Designing a minibinder against a Bacillales N-acetyltransferase

Target N-acetyltransferase, possibly a single domain: METIVRRATEDDIYDLINLMYEAYEPIRALGINFQSANPTEASIRKNLEENICFILESGDEIVSTLSLRMPWSDNPGPYYFPHIWWFATSPKYKNKKFGSKLLNYVENDYLLNHLNVPAVSLGTADHHPWLIDMYVKKGYQKFGKQDLKKGHITQYLVKVLNQDKFKGTEELKEKFNQVIFEEGETIEI

Starting binder: SKLLKDFKSPKNLKELVAFGEKYSKDKGIKNFVEILKFGDEEDFEAIVKELEPFIERVDRKMQ

Predicted complex (target, then binder):
Amino acid sequence: METIVRRATEDDIYDLINLMYEAYEPIRALGINFQSANPTEASIRKNLEENICFILESGDEIVSTLSLRMPWSDNPGPYYFPHIWWFATSPKYKNKKFGSKLLNYVENDYLLNHLNVPAVSLGTADHHPWLIDMYVKKGYQKFGKQDLKKGHITQYLVKVLNQDKFKGTEELKEKFNQVIFEEGETIEI
Amino acid sequence: SKLLKDFKSPKNLKELVAFGEKYSKDKGIKNFVEILKFGDEEDFEAIVKELEPFIERVDRKMQ
């Protein structure tokens, strides 16, 4: 079955609720309070309005989603890079690599080749070392930490997409806003 | 609207920066001005295309 990447619209809200609810079940089972693990129509609609939400379809089914908080959004990431959040993949298809396929599209086809951005960031909990190791294997580097007072330290990771442009961003370091994140955890299954 | 007209007028990154500085009370617009300082002219059309929905959202907030 071929897969298609597209932007989500309001017609996708209920399918996205179901996908994210199912994908984040292990997080709820651990008692971790992520907003992404308890999606609502209102929270999905707000994300679609403020951010860029990609979906991966296999046949007629949404099998993975990934959103970007752009530097110009109402809730940007901690750096002046696009910031991944609400990354979820259907647990029904464990061996299909749908999450990795969507991530690769967003990193390479969209961020690097279409927008030519220097880097992309994401945040995850430091007590989930498996997730950190998984992103490091995908070329991400630990880049900073922040205590958002949620019972864990948020580990930020960055993947450089264009090294020359990334080095040019050193002048932005003094102008980076520190953003307090209530949510920012990324989970790929 | 005046915001949308002004957004459509720039023909290069320098003019797009000038647009952003005019409207820099909006924090999102202020942020992309800082990023545009490191942009390449060859990416101008892609940048404008991706900014348009954001600018439309800002325009709705100003009404």

All structures and changes in binding described here are computer predictions, and none was measured in a laboratory.

1. Problem: The starting binder is the current lead. Its R57, in helix 4, rests against target E50 and forms salt bridges with that residue and target D74. What does R57F do? Solution: It is predicted to diminish binding greatly and is dropped. The model finds no reliable placement for the binder, probably because phenylalanine cannot pair with these acidic side chains.

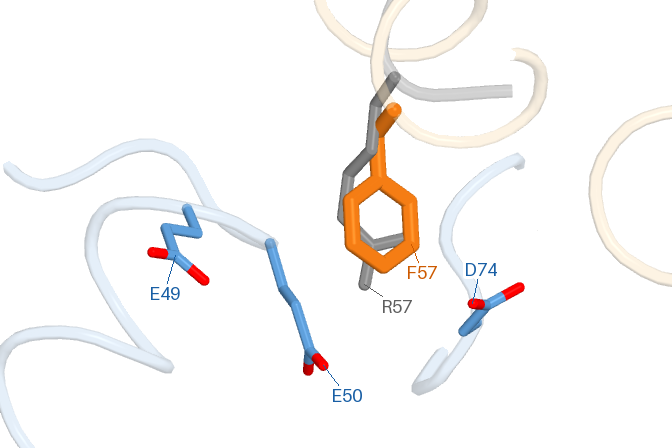
R57F beside target E49, E50 and D74, with the old side chain gray, the new one orange and target residues blue. Here and below, any dashes link polar atoms that lie close in one sampled model; some don't hold up in repeat predictions, and the text doesn't count them.

2. Problem: The binder's own E50, in helix 4, forms a salt bridge with target R7, hydrogen bonds to target Y110, and lies against Y110 and L115. How does E50D fare? Solution: By the model, this design is far less likely to bind, so glutamate stays. No convincing complex emerges. Aspartate keeps the charge but is one carbon shorter, which suggests that reach matters here.

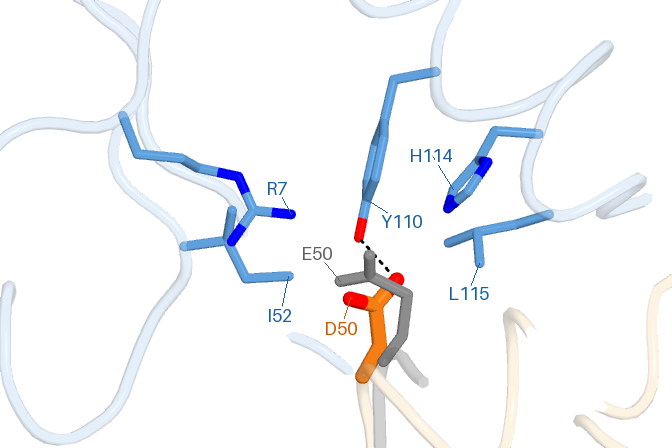
E50D with target R7, Y110 and L115.

3. Problem: Binder F38, in helix 3, touches target G168, E171 and L172, while binder E50 engages target R7, Y110 and L115. What follows from F38W/E50P? Solution: The pair is predicted to be harmful and is set aside. The binder docks differently, with W38 against target Y80, F81, P82, V117 and P118, and P50 against target W72. Proline gives up glutamate's polar bonds and may distort helix 4, although the two substitutions cannot be judged separately.

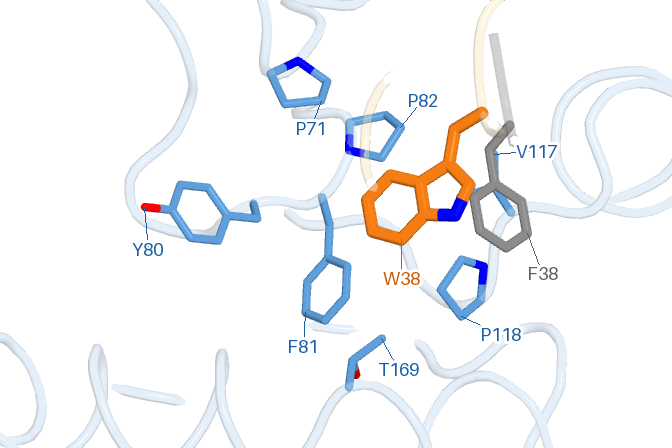
F38W near target Y80, F81, P82, V117 and P118, with the earlier binder overlaid on the new pose.

4. Problem: Binder G28, in helix 3, only grazes target W72, and binder L51, in helix 4, sits against the same ring. What is the effect of G28L/L51W? Solution: Predicted binding is sharply diminished, and the current lead stands. The binder's position becomes uncertain. Two larger side chains may crowd target W72, but either alone could be responsible.

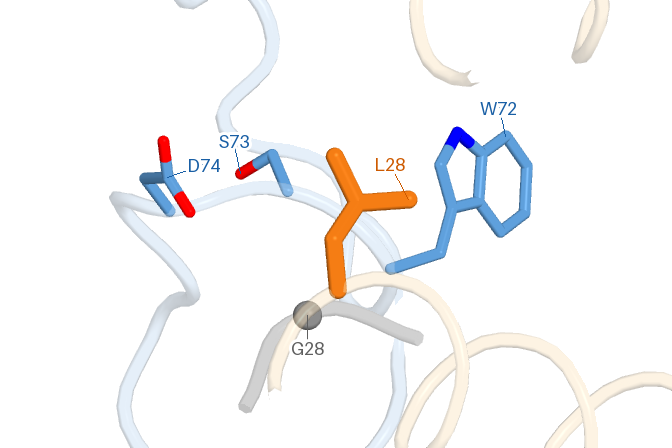
G28L beside target W72, S73 and D74.

5. Problem: Binder R57 pairs with target E50 and D74. How does R57Y compare with the current lead? Solution: It is predicted to be very harmful, so arginine remains. The model cannot settle on a bound arrangement. Tyrosine can donate a hydrogen bond, but like phenylalanine it lacks the positive charge that this acidic patch seems to favor.

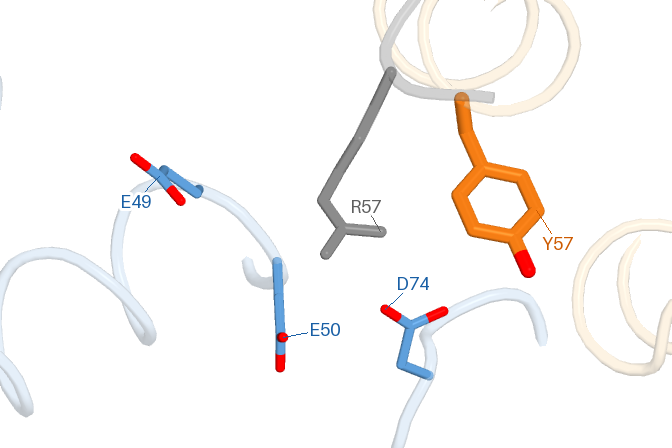
R57Y overlaid on the earlier pose, with target E49, E50 and D74.

6. Problem: In helix 3, binder F32 leans on target W72. What does F32M do? Solution: It is predicted to boost binding, and this design becomes the current lead. M32 only brushes target W72, and binder D43 loses its salt bridge to target K165. These contacts do not explain the gain, though a flexible side chain may be easier to accommodate here than a ring.

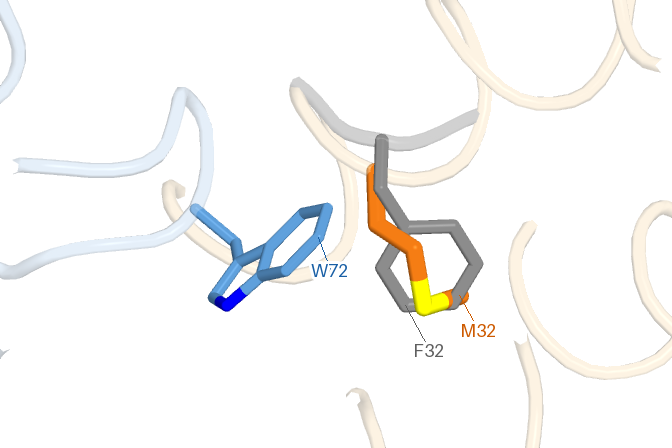
F32M next to target W72.

7. Problem: Binder E50 still bonds to target R7 and Y110 and touches L115. What happens with E50Y? Solution: The design is much less likely to bind, by the model, and is discarded. It has no dependable docking position. Tyrosine is bulky and uncharged, so it probably cannot stand in for a carboxylate facing target R7.

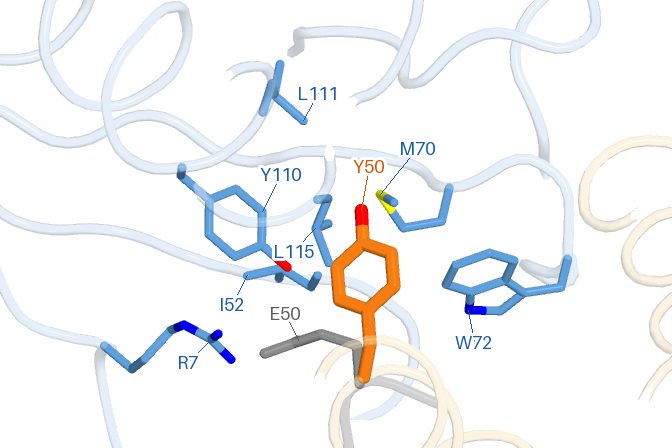
E50Y overlaid on the earlier pose, among target R7, W72, Y110 and L115.

8. Problem: Binder I35, in helix 3, contacts target P71 and Y80, and binder D43, in a loop, hydrogen bonds to target N116. How does I35F/D43E fare? Solution: Together they are predicted to be helpful, and both join F32M in the current lead. F35 meets target P71, W72 and V117, while E43 lies along target L115 and N116. Binder N31, M32 and F38 gain packing against target P71, W72 and P118 respectively, though F38 leaves target G168. The larger side chains may fill the interface better, but neither can be credited alone.

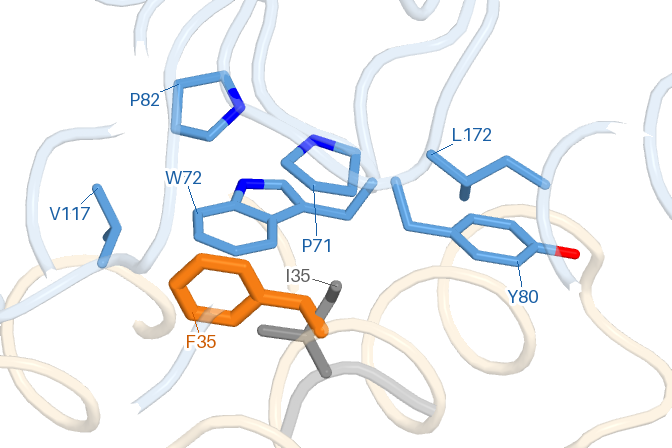
I35F with target P71, W72, Y80 and V117.

9. Problem: Binder D40, in the loop between helices 3 and 4, hydrogen bonds to target N116 and forms a salt bridge with target K165. What is the effect of D40F? Solution: By the model, the design is more likely to bind, and it becomes the current lead. F40 settles against target V117. The binder's backbone hydrogen bond to target K165 shifts from F38 to G39, binder E43 gains a hydrogen bond to target N116, and F38 reaches target K167, while binder N31 loses its packing against target P71. Covering the nonpolar valine may be worth more than aspartate's polar bonds, which compete with water.

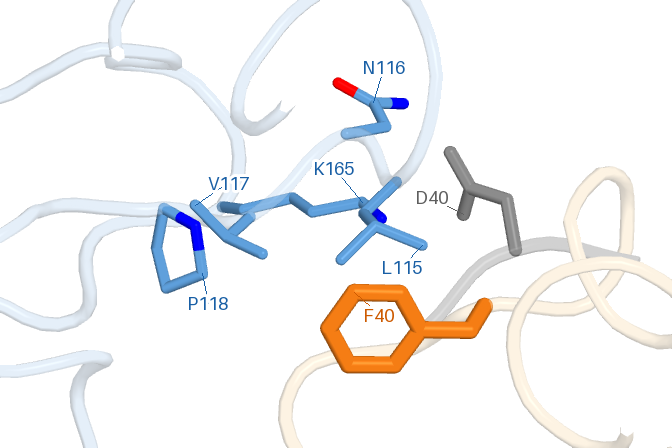
D40F beside target N116, V117 and K165.

10. Problem: Binder V17, in helix 2, and binder E45, in helix 4, make no lasting contact with the target. What follows from V17I/E45D? Solution: The pair is predicted to be harmless, with no clear benefit, and is not carried forward. Neither new residue engages the target consistently, which probably explains why these conservative substitutions matter little.

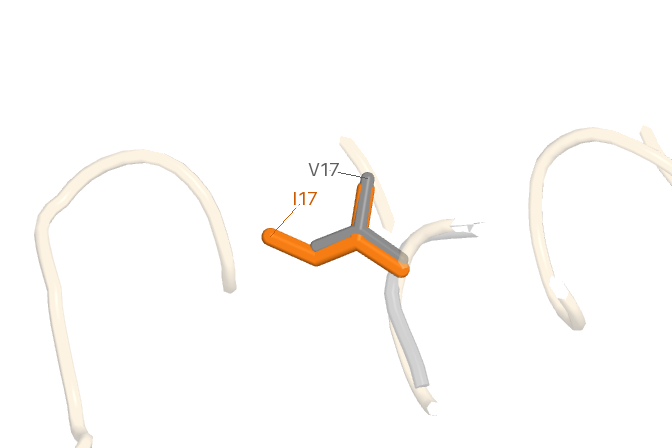
V17I, with no target residue near enough to be drawn.

11. Problem: Binder E50 faces target R7, Y110 and L115 in the current lead. What does E50K do? Solution: It is predicted to diminish binding severely and is rejected. K50 merely skims target W72. Binder E43 and I47 both lose contact with target L115, and binder F38 loses target K167. Lysine likely repels target R7; taken with aspartate, proline and tyrosine, this suggests that the site needs both glutamate's charge and its length.

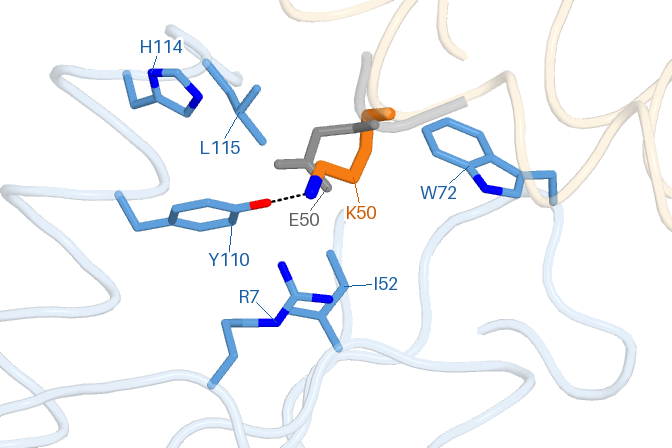
E50K with target R7, W72, Y110 and L115.

12. Problem: Binder E34, in helix 3, rests on target Y80. How does E34H fare? Solution: The design is about as likely to bind as the current lead, by the model, so E34 is retained. H34 still touches target Y80 and adds a hydrogen bond to target E171. Binder K37 also reaches E171, and binder F38 trades target K167 for T169. The preserved contact with Y80 may count for more than the charge at this position.

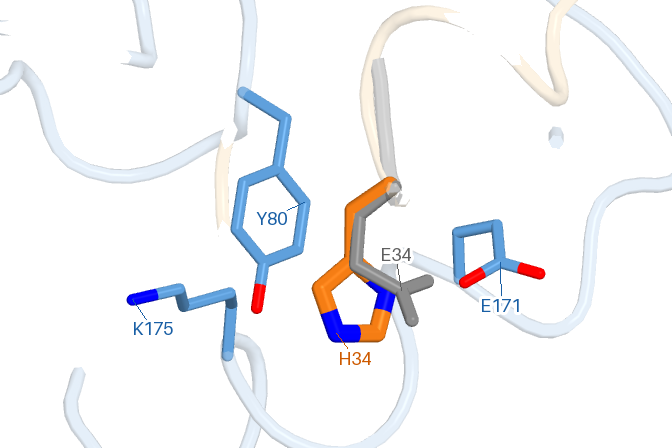
E34H near target Y80, E171 and K175.

13. Problem: Binder F40 covers target V117. In the same loop, binder E43 touches target L115, hydrogen bonds to N116 and forms a salt bridge with K165. What happens with F40H/E43P? Solution: The combination is predicted to be harmful, and neither substitution is kept. H40 makes only glancing contact with target K165, and P43 retains just target L115. Binder G39 loses its backbone bond to K165, and binder N31 shifts its packing from target Y80 to P71. Lost nonpolar cover, lost polar bonds or a stiffer loop could each contribute.

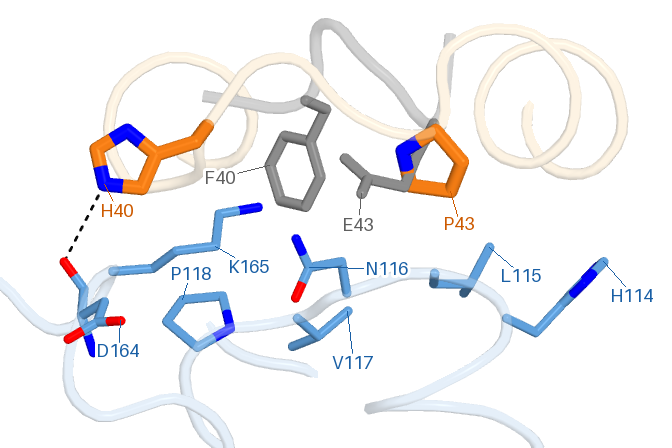
F40H/E43P with target L115, N116, V117 and K165.

14. Problem: Binder F35 nestles against target P71, W72 and V117. What is the effect of F35M? Solution: Predicted binding is essentially unchanged, and F35 stays. M35 keeps target P71 and W72 and exchanges V117 for Y80, while binder N31 regains packing against P71. A large nonpolar side chain appears to suffice here, with or without a ring.

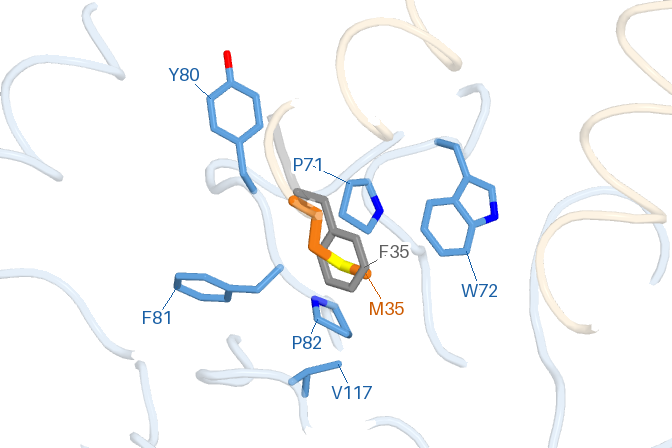
F35M among target P71, W72, Y80 and V117.

15. Problem: Binder F40 lies against target V117. How does F40K compare? Solution: This design is less likely to bind, by the model, so the current lead holds. K40 touches target K165 instead of V117, and the binder's backbone bond to K165 moves from G39 back to F38. That phenylalanine also swaps target F81 and K167 for T169 and L172. Uncovering the valine and bringing two positive charges together are plausible causes.

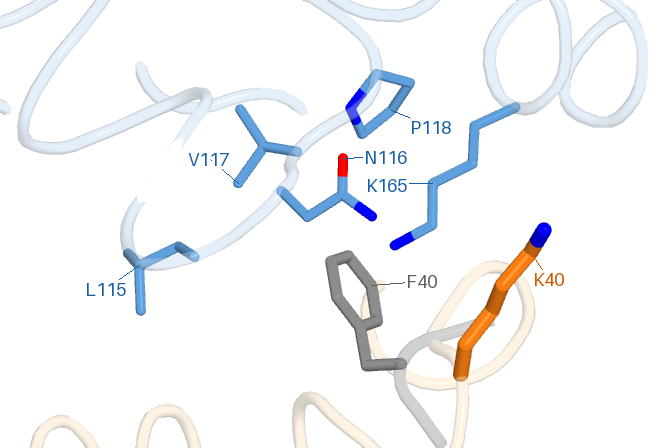
F40K beside target N116, V117 and K165.

16. Problem: Binder F38 contacts target Y80, F81, P118 and K167. What does F38Y do? Solution: The substitution is predicted to be harmless but no improvement, and it is not adopted. Y38 keeps target F81, P118 and K167 while losing Y80. The ring common to both residues probably does most of the work.

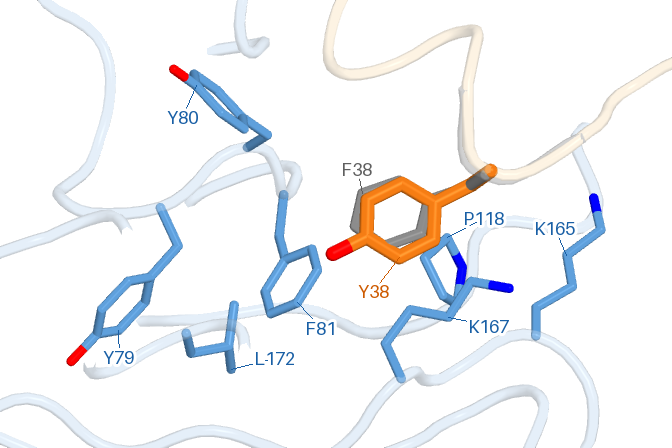
F38Y with target Y80, F81, P118 and K167.

The best design overall is design 9, which carries F32M/I35F/D40F/D43E and is, by the model, far more likely to bind than the starting binder.

Its sequence: SKLLKDFKSPKNLKELVAFGEKYSKDKGIKNMVEFLKFGFEEEFEAIVKELEPFIERVDRKMQ

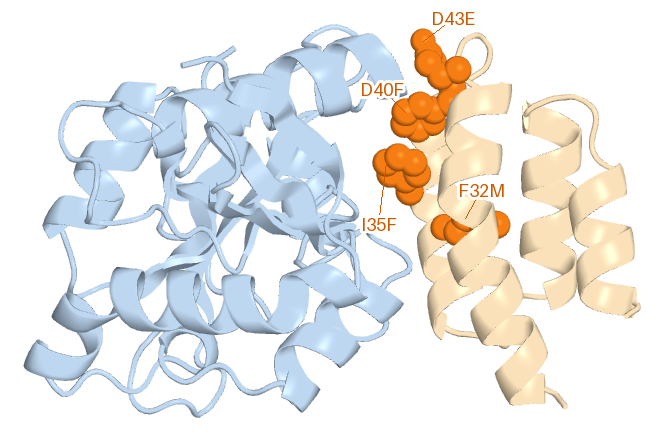
The whole final complex, with the target pale blue, the binder pale orange and the side chains that differ from the start as orange spheres.

The predictions favor a binder that presents helix 3, helix 4 and the loop between them. On helix 4, they call for glutamate at position 50 to meet target R7 and Y110, and arginine at 57 beside target E49 and E50. Binder R60 and K61 add salt bridges to target E49 and D74, and binder L51 and F54 lie against target W72, though none of these four is tested alone.

On helix 3, methionine is favored over phenylalanine at 32. Position 35 accepts phenylalanine or methionine against target P71 and W72, position 38 accepts phenylalanine or tyrosine against target F81 and P118, and position 34 tolerates glutamate or histidine. In the loop, the model prefers nonpolar phenylalanine at 40, over target V117. Glutamate at 43 fits beside target N116 and K165, although its benefit is seen only together with I35F.

The predictions argue against shortening binder E50 or removing its negative charge, replacing R57 with an aromatic residue, and placing a charge at 40. Added bulk at 28 and 51 and proline at 43 or 50 also look unfavorable, though that evidence comes only from paired substitutions.